The target was a DUF6908 domain-containing protein from the PVC group of bacteria, and the sequence used may represent only one domain of it. Its binding site combined a helical face with neighbouring strands and loops. The binder was a 121-residue nanobody, numbered sequentially rather than by an antibody scheme. All structures and binding effects described here were computed, not measured.

Target sequence: MKALNKNTQAILDRLIAIAKAGGGHTKIDNAPGHFMAACVEIIGKVDGHNDLVSVAHYGEQNGDAMRDPDIVFEVSEIHAWPISYRNDYMGINNEAVEYDENGMFHGCRRKMQADITDCANMLLRNIAAQQGI

Starting nanobody: QVQLQESGGGLVQPGGSLRLSCAASGRISSDSSMSWFRQAPGKEREFVAVAMSGLNARFYADSVQGRFTVSRDDAKNTVYLQMNSLKPEDTAVYYCAIRPGYGLPERVLYWGQGTQVTVSA

This is the structural model for those sequences.
Amino acid sequence: MKALNKNTQAILDRLIAIAKAGGGHTKIDNAPGHFMAACVEIIGKVDGHNDLVSVAHYGEQNGDAMRDPDIVFEVSEIHAWPISYRNDYMGINNEAVEYDENGMFHGCRRKMQADITDCANMLLRNIAAQQGI
Amino acid sequence: QVQLQESGGGLVQPGGSLRLSCAASGRISSDSSMSWFRQAPGKEREFVAVAMSGLNARFYADSVQGRFTVSRDDAKNTVYLQMNSLKPEDTAVYYCAIRPGYGLPERVLYWGQGTQVTVSA
Repeated sequence: MKALNKNTQAILDRLIAIAKAGGGHTKIDNAPGHFMAACVEIIGKVDGHNDLVSVAHYGEQNGDAMRDPDIVFEVSEIHAWPISYRNDYMGINNEAVEYDENGMFHGCRRKMQADITDCANMLLRNIAAQQGI
Repeated sequence: QVQLQESGGGLVQPGGSLRLSCAASGRISSDSSMSWFRQAPGKEREFVAVAMSGLNARFYADSVQGRFTVSRDDAKNTVYLQMNSLKPEDTAVYYCAIRPGYGLPERVLYWGQGTQVTVSA
């Protein structure tokens, strides 16, 4: 799996800390009207102990929340990897890493996962610049 | 302002290939993306493919995955769509679009005028 850049990993770590302080979720909206809020949520666990963390921007279409995008990360003490990319405006739901019914690693689409990592580096870098984190 | 000019559409037989081009005039932000959409007669416009600015990441609609390849030449501000193994259901007007980078509230900044692709026996 392709890992985040060092600086991007640090951004994600800060976002996770804010979400944990907020009871497992946060909405960071320091520039309303200029930039979309960054929504960060701890949404589950895999491999028995690794958190799943969603980092997303939401738009709205006909009253429905629209992910633009939603990138989910598997987070351990050592590594964080993006595992999925969703964009509701494009109809994209790319799940690069699969888990079995027990939440254990089952497989990885390695090129797709690496492409999502490249997008995740850009997303997190933009959030840090836009939100002052 | 950015203007987009699509080219490369035409009539092709099933199983054939076409390459679409879209040249942008004006400045594009370094984190914007260039996309292809299409609209078949009587249907809503649908996403086809996106090339992320400054990255190797490419995403595709399920219906074209493995048959279409999107690429871009940043020096020419041009995005391409290589369409292989074309099917009659690929018949549509194909539009080039520029989308903002992550975290910007506008969804699509600029649209091209479209180029017709017809796949017919």

Each mutant was built on the best design so far, termed the reference, and compared with it. Edited positions always belong to the binder.

The first mutant combined D31N, N56S and P105G. Asp31 in CDR1 had hydrogen-bonded to the target's Asn126, Asn56 in CDR2 had grazed its Asp115 and Asp118, and Pro105 in CDR3 its His34 and Met36. Predicted engagement was reduced relative to the reference. Ser56 gained a hydrogen bond to the target's Asp118, but the bonds from binder residues 31 and 102 to Asn126 disappeared. A flexible glycine may have unsettled CDR3.

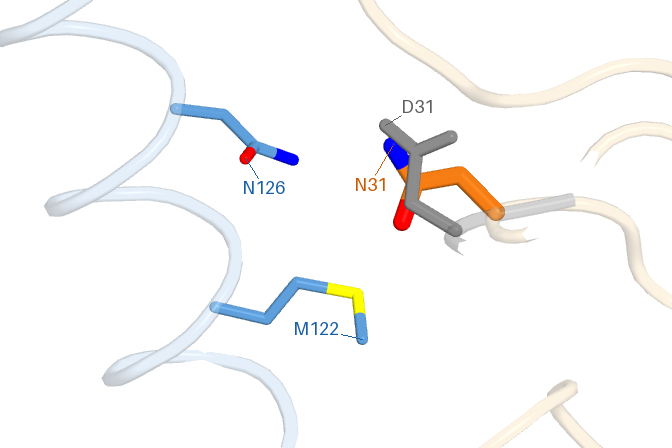
D31N beside the target's Met122 and Asn126, with the old side chain gray, the new one orange and target residues blue. Each close-up shows one of several predicted models, with close polar atoms joined by dashes; the description keeps to bonds found in a majority of the models.

The next paired D31N, again at the target's Asn126, with G101N, at a CDR3 position without steady contact. Predicted affinity was lowered. Asn31 kept the hydrogen bond and Asn101 stayed clear of the target, while the binder's Arg99 and Tyr102 lost some packing. The edited residues' own contacts did not explain the decline.

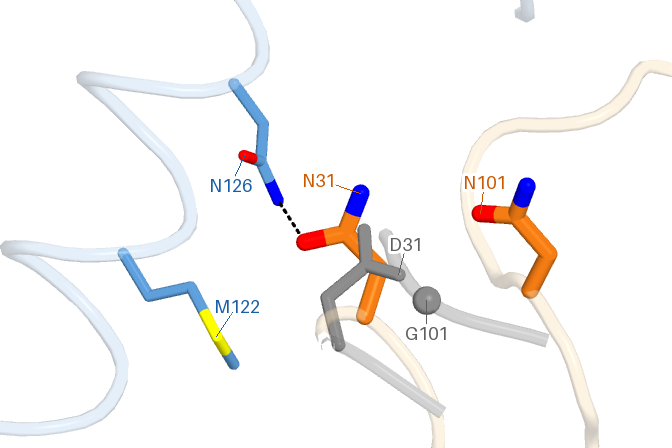
D31N and G101N, shown with the target's Met122 and Asn126.

F59D and R99A altered CDR2 and CDR3 together. Phe59 had rested on the target's Tyr85, Ile92 and Cys119, while Arg99 had formed a salt bridge with its Asp68 and leaned on Met90. For predicted binding, the pair was severely harmful. No reliable pose emerged, plausibly because a charge faced a hydrophobic patch just as the salt bridge was removed.

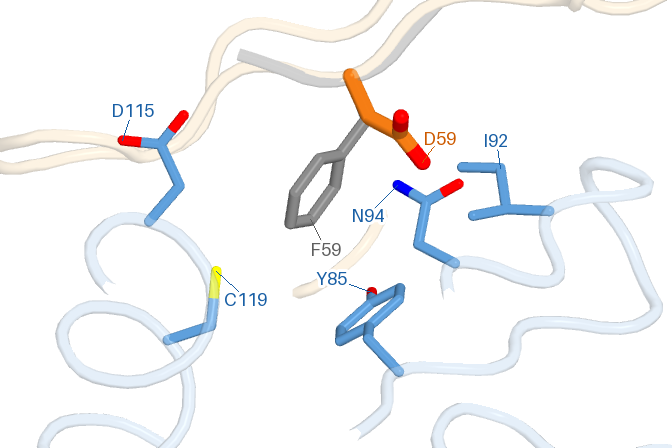
F59D laid onto the earlier pose, near the target's Tyr85, Ile92 and Cys119.

G101N, Y102F and L109D all lay in CDR3. Only Tyr102 had made steady contact, lying against the target's Pro69, Cys119, Met122 and Leu123 and hydrogen-bonding to Tyr85 and, through its backbone, to Asn126 and Gln130. Grafting these edits onto the reference loosened its modelled grip. Phe102 retained only Met122, suggesting that the hydroxyl had helped seat the ring, although the other edits may have contributed.

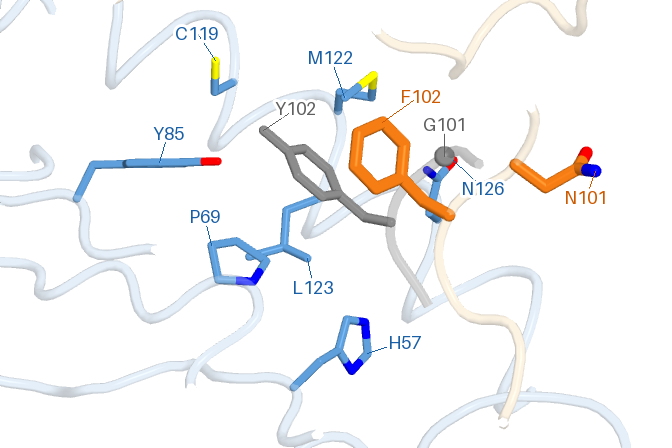
Y102F and G101N, with target residues including Pro69, Tyr85 and Met122.

S53F enlarged a CDR2 residue that had brushed the target's Met122, and R99E reversed the charge facing its Asp68. This mutant showed a large loss in predicted affinity. It could not be placed with confidence, and repulsion between Glu99 and the target's aspartate was a likely factor.

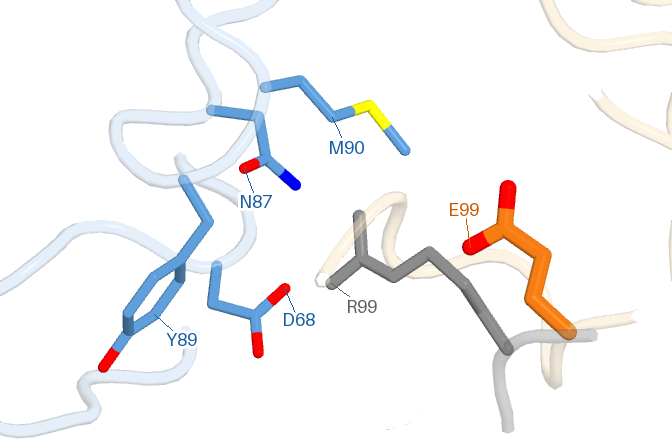
R99E near the target's Asp68, Tyr89 and Met90.

F59R replaced the ring lying on the target's Tyr85, Ile92 and Cys119, and L104N replaced the CDR3 leucine on its Phe35. If tested, the mutant was expected to come out far behind the reference. Arg59 lay along the target's Gly91 and Ile92 and bonded to the backbone of Met90, while Asn104 only skimmed Phe35. The new polar contact apparently could not repay the lost hydrophobic packing.

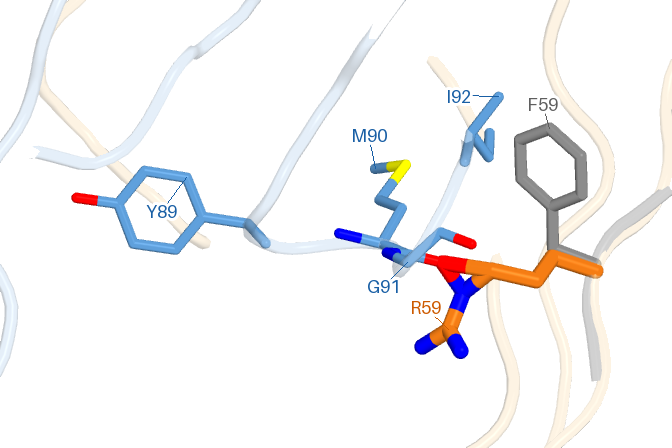
F59R by the target's Met90, Gly91 and Ile92, with the old binder laid onto the new pose.

M52F, at a CDR2 methionine touching the target's Cys119, was combined with G101N, at the non-contacting glycine. Predicted engagement improved, and this mutant became the reference. Phe52 still met Cys119, Asn101 made no steady contact, and the binder's Arg99 and Tyr102 shed some packing. A rigid ring may have fitted the helix better than methionine, but the contacts showed no clear cause.

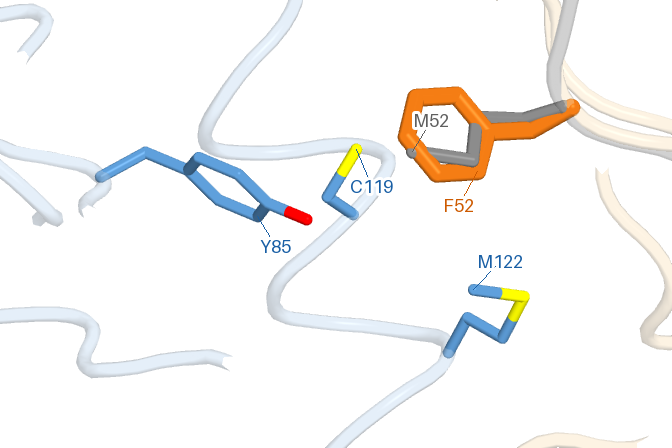
M52F with the target's Tyr85, Cys119 and Met122.

D31H, F52W and F59R followed. Asp31 now only grazed the target's Met122 and Asn126, Phe52 sat on its Cys119, and Phe59 spanned Tyr85, Ile92, Asp115, Ile116 and Cys119. Computed affinity fell sharply. No dependable pose was found, perhaps because added bulk and charge converged on the surface around the target's Cys119.

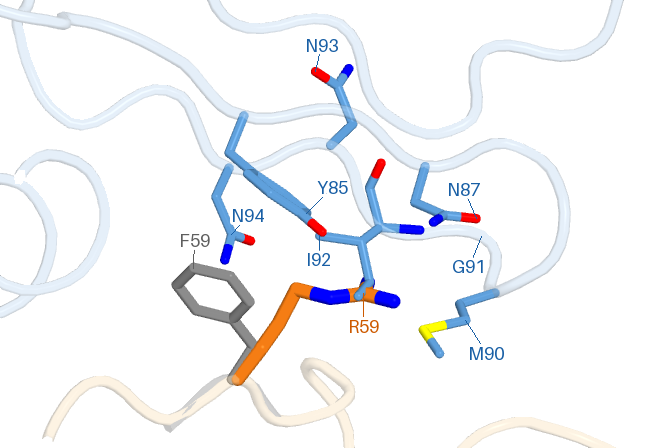
F59R laid onto the earlier pose, near the target's Tyr85, Met90 and Ile92.

S35D changed a CDR1 serine at the edge of the target's Met90, and F52K changed the ring on its Cys119. The edits were predicted to be very harmful to binding. The complex had no credible arrangement, consistent with the cost of stripping water from charged groups placed against nonpolar side chains.

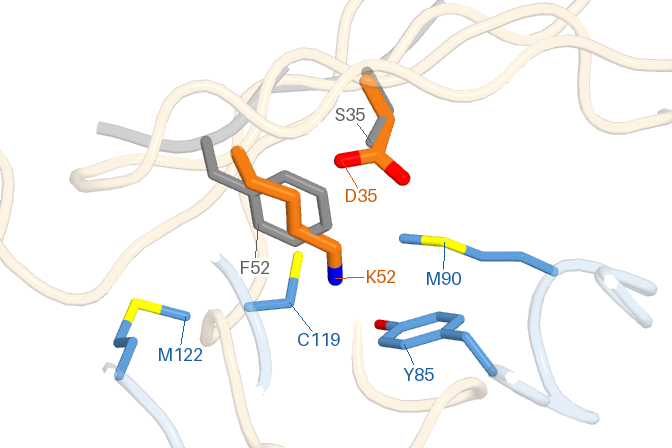
F52K and S35D laid onto the earlier pose, with the target's Met90 and Cys119.

D31Y enlarged the residue skirting the target's Met122 and Asn126, while F59Y added a hydroxyl to the ring between its Tyr85 and Ile116. Together they greatly weakened the modelled grip. The pose was again uncertain. The patch may have had no room for a hydroxyl, though Tyr31 could equally have interfered.

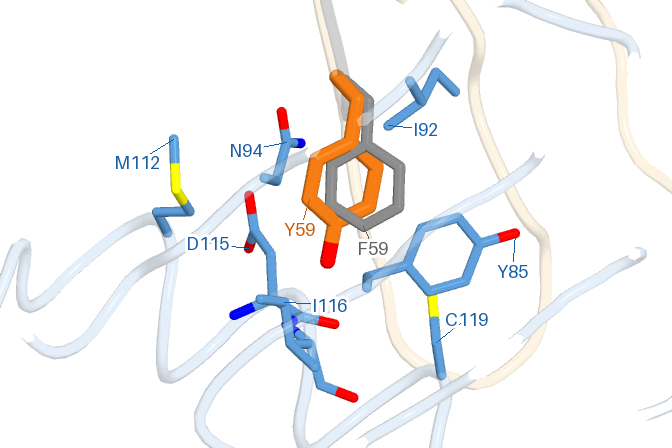
F59Y laid onto the earlier pose, among the target's Tyr85, Ile92 and Ile116.

V50F, L55I and R99H came next. In CDR2, Val50 had lightly touched the target's Met90 and Ile92, and Leu55 had covered its Asp118, Cys119 and Met122; Arg99 had paired with Asp68. The computed result was a large loss in affinity. Phe50 settled on Met90 and Ile55 lost Cys119, while His99 formed no salt bridge. Shorter and mostly uncharged, histidine was probably a poor substitute for arginine.

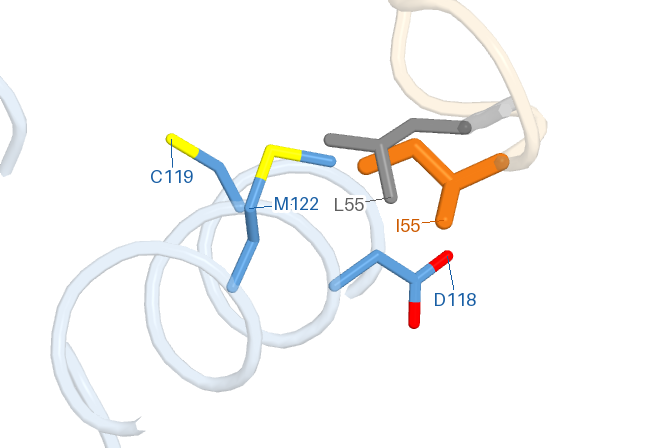
L55I against the target's Asp118, Cys119 and Met122.

S35I was paired with P105V. Ser35 had scarcely reached the target's Met90, and Pro105 now lay on its loop from Gly33 to Phe35. The mutant was expected to finish ahead of the reference, and replaced it. Ile35 packed against the target's Met90, while Val105 extended to Met36 and made a backbone hydrogen bond with His34. Unlike proline, valine has an amide hydrogen to donate, so either that bond or the added nonpolar contact could have helped.

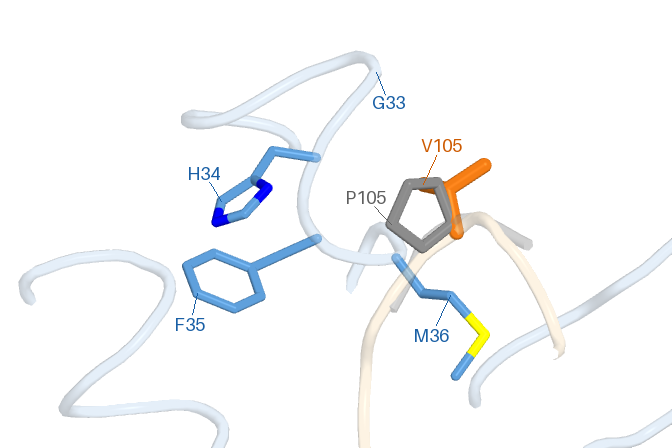
P105V along the target's Gly33, His34, Phe35 and Met36.

L104P and V108I changed the leucine on the target's Phe35 and a CDR3 valine without steady contact. Predicted engagement was comparable to the reference, which was retained. Pro104 preserved the Phe35 contact, Ile108 stayed clear of the target, and gains and losses elsewhere seemed to cancel.

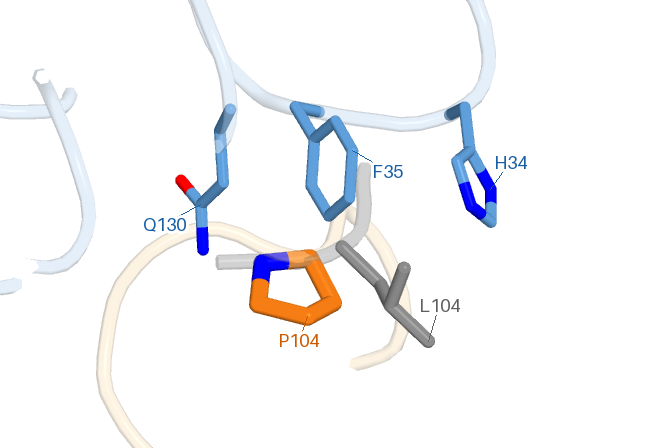
L104P near the target's His34, Phe35 and Gln130.

R58Y, F59L and G103T were introduced together. Arg58 in CDR2 had brushed the target's Asp115, Phe59 had occupied the patch around its Tyr85 and Ile116, and Gly103 in CDR3 had bonded backbone to backbone with its Met36. Predicted affinity was raised, making this the new reference. Leu59 kept all but Ile92, whereas the binder's Tyr58 and Thr103 made only glancing contacts. Its Phe52 gained the target's Met122, its Ala57 gained Cys119, and its Tyr60 backbone bonded to Asn94. The smaller leucine may have let CDR2 settle more snugly, though no edit was isolated.

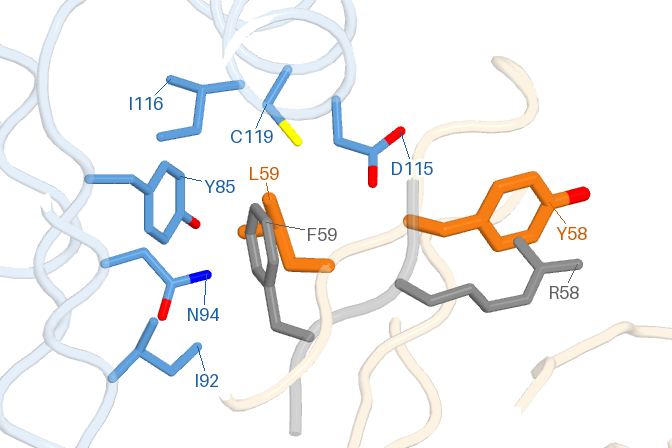
F59L and R58Y with the target's Tyr85, Asn94, Asp115 and Ile116.

L55I altered the leucine on the target's Met122, and R107N altered a CDR3 arginine that formed a salt bridge with its Asp68 and lay on Tyr89. The combination was harmful to predicted binding. Ile55 kept Met122 and Asn107 kept Tyr89, leaving the missing salt bridge as the likeliest explanation.

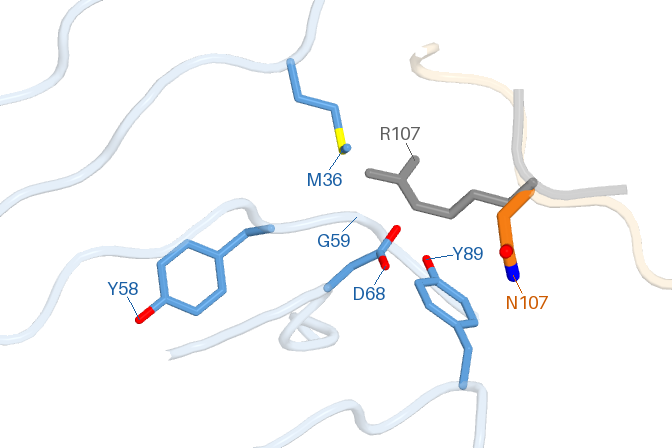
R107N near the target's Met36, Asp68 and Tyr89.

S33F enlarged a CDR1 serine bordering the target's Met90, and L59Q replaced the leucine on its Tyr85, Asp115, Ile116 and Cys119. Adding them to the reference loosened the modelled grip considerably. Phe33 reached Met90, but Gln59 left the helix, keeping Tyr85 and hydrogen-bonding to Asn94. A polar amide probably suited the hydrophobic patch poorly.

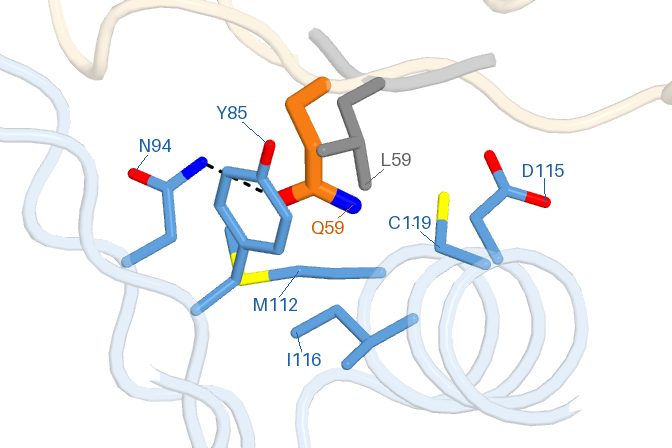
L59Q with the target's Tyr85, Asn94, Ile116 and Cys119.

L59W, T103Q and R107H changed the same leucine, a threonine skimming the target's His34 to Met36, Asn126 and Gln130, and the arginine paired with its Asp68. The mutant registered a large loss in computed affinity. Trp59 made broader contacts, Gln103 remained peripheral, and His107 offered Asp68 a hydrogen bond in place of the salt bridge. The pose shifted and the binder's Tyr60 lost the target's Asn94, suggesting that tryptophan's bulk displaced the nanobody.

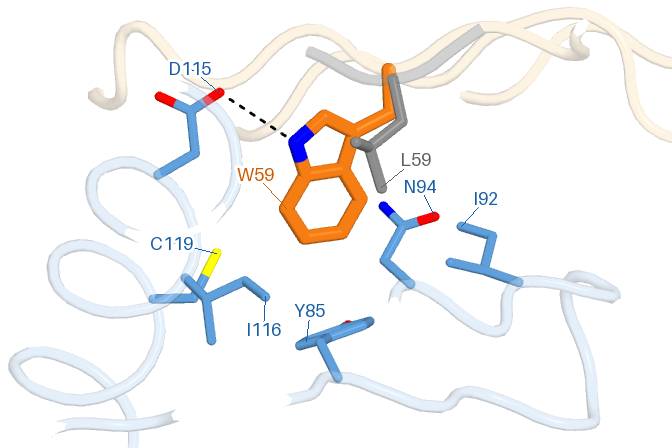
L59W by the target's Tyr85, Ile92 and Asp115, with the old binder laid onto the new pose.

V105Y and R107S replaced the valine that touched the target's Gly33 and Met36 and bonded to its His34, and the arginine on Asp68 and Tyr89. The mutant was expected to trail the reference. Tyr105 retained only Met36 and Ser107 only Tyr89, so the loss of the backbone bond, the salt bridge or both probably accounted for the difference.

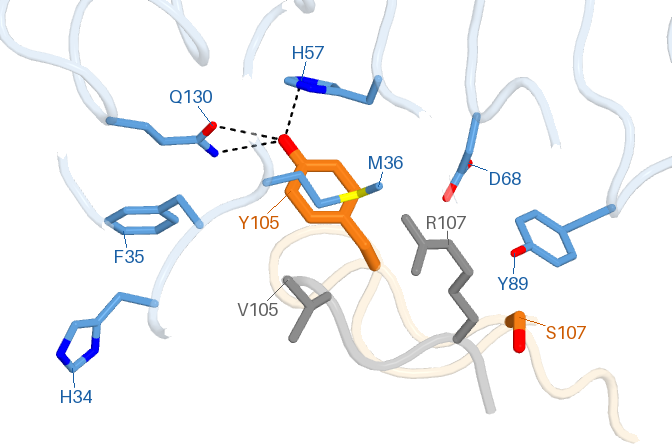
V105Y and R107S with the target's His34, Met36, Asp68 and Tyr89.

The best design overall carried S35I, M52F, R58Y, F59L, G101N, G103T and P105V. It was predicted to bind far better than the starting nanobody, with a confidently modelled interface.

Final nanobody: QVQLQESGGGLVQPGGSLRLSCAASGRISSDSSMIWFRQAPGKEREFVAVAFSGLNAYLYADSVQGRFTVSRDDAKNTVYLQMNSLKPEDTAVYYCAIRPNYTLVERVLYWGQGTQVTVSA

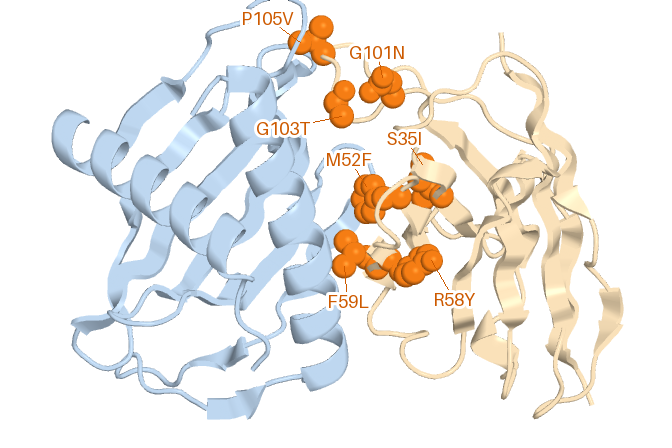
The final complex, with the target pale blue, the binder pale orange and side chains that differ from the start as orange spheres.

The predictions favored a hydrophobic CDR2 surface against the target's Tyr85 and its helix from Asp115 to Met122, supplied by binder residues Phe52, Leu55, Ala57 and Leu59. Position 59 appeared to need a moderately sized nonpolar side chain, since every mutant with a charged, polar or larger residue there fared far worse. They also favored arginines at both 99 and 107, facing the target's Asp68; no mutant that replaced either kept pace.

Around these anchors, the models preferred Ile35 on the target's Met90, Tyr102 on its Met122, leucine or proline at 104 on its Phe35, and a compact valine at 105 whose backbone could pair with its His34. The binder's framework contributed through Phe37 on Met90, Phe47 on Ile92, the Tyr60 backbone at Asn94, and a salt bridge from Asp62 to the target's Arg109. Because edits always came in groups, these preferences remained inferences. The computed outcomes argued against placing charge on the hydrophobic patches, crowding positions 52 and 59, or trading either arginine's salt bridge for a neutral contact.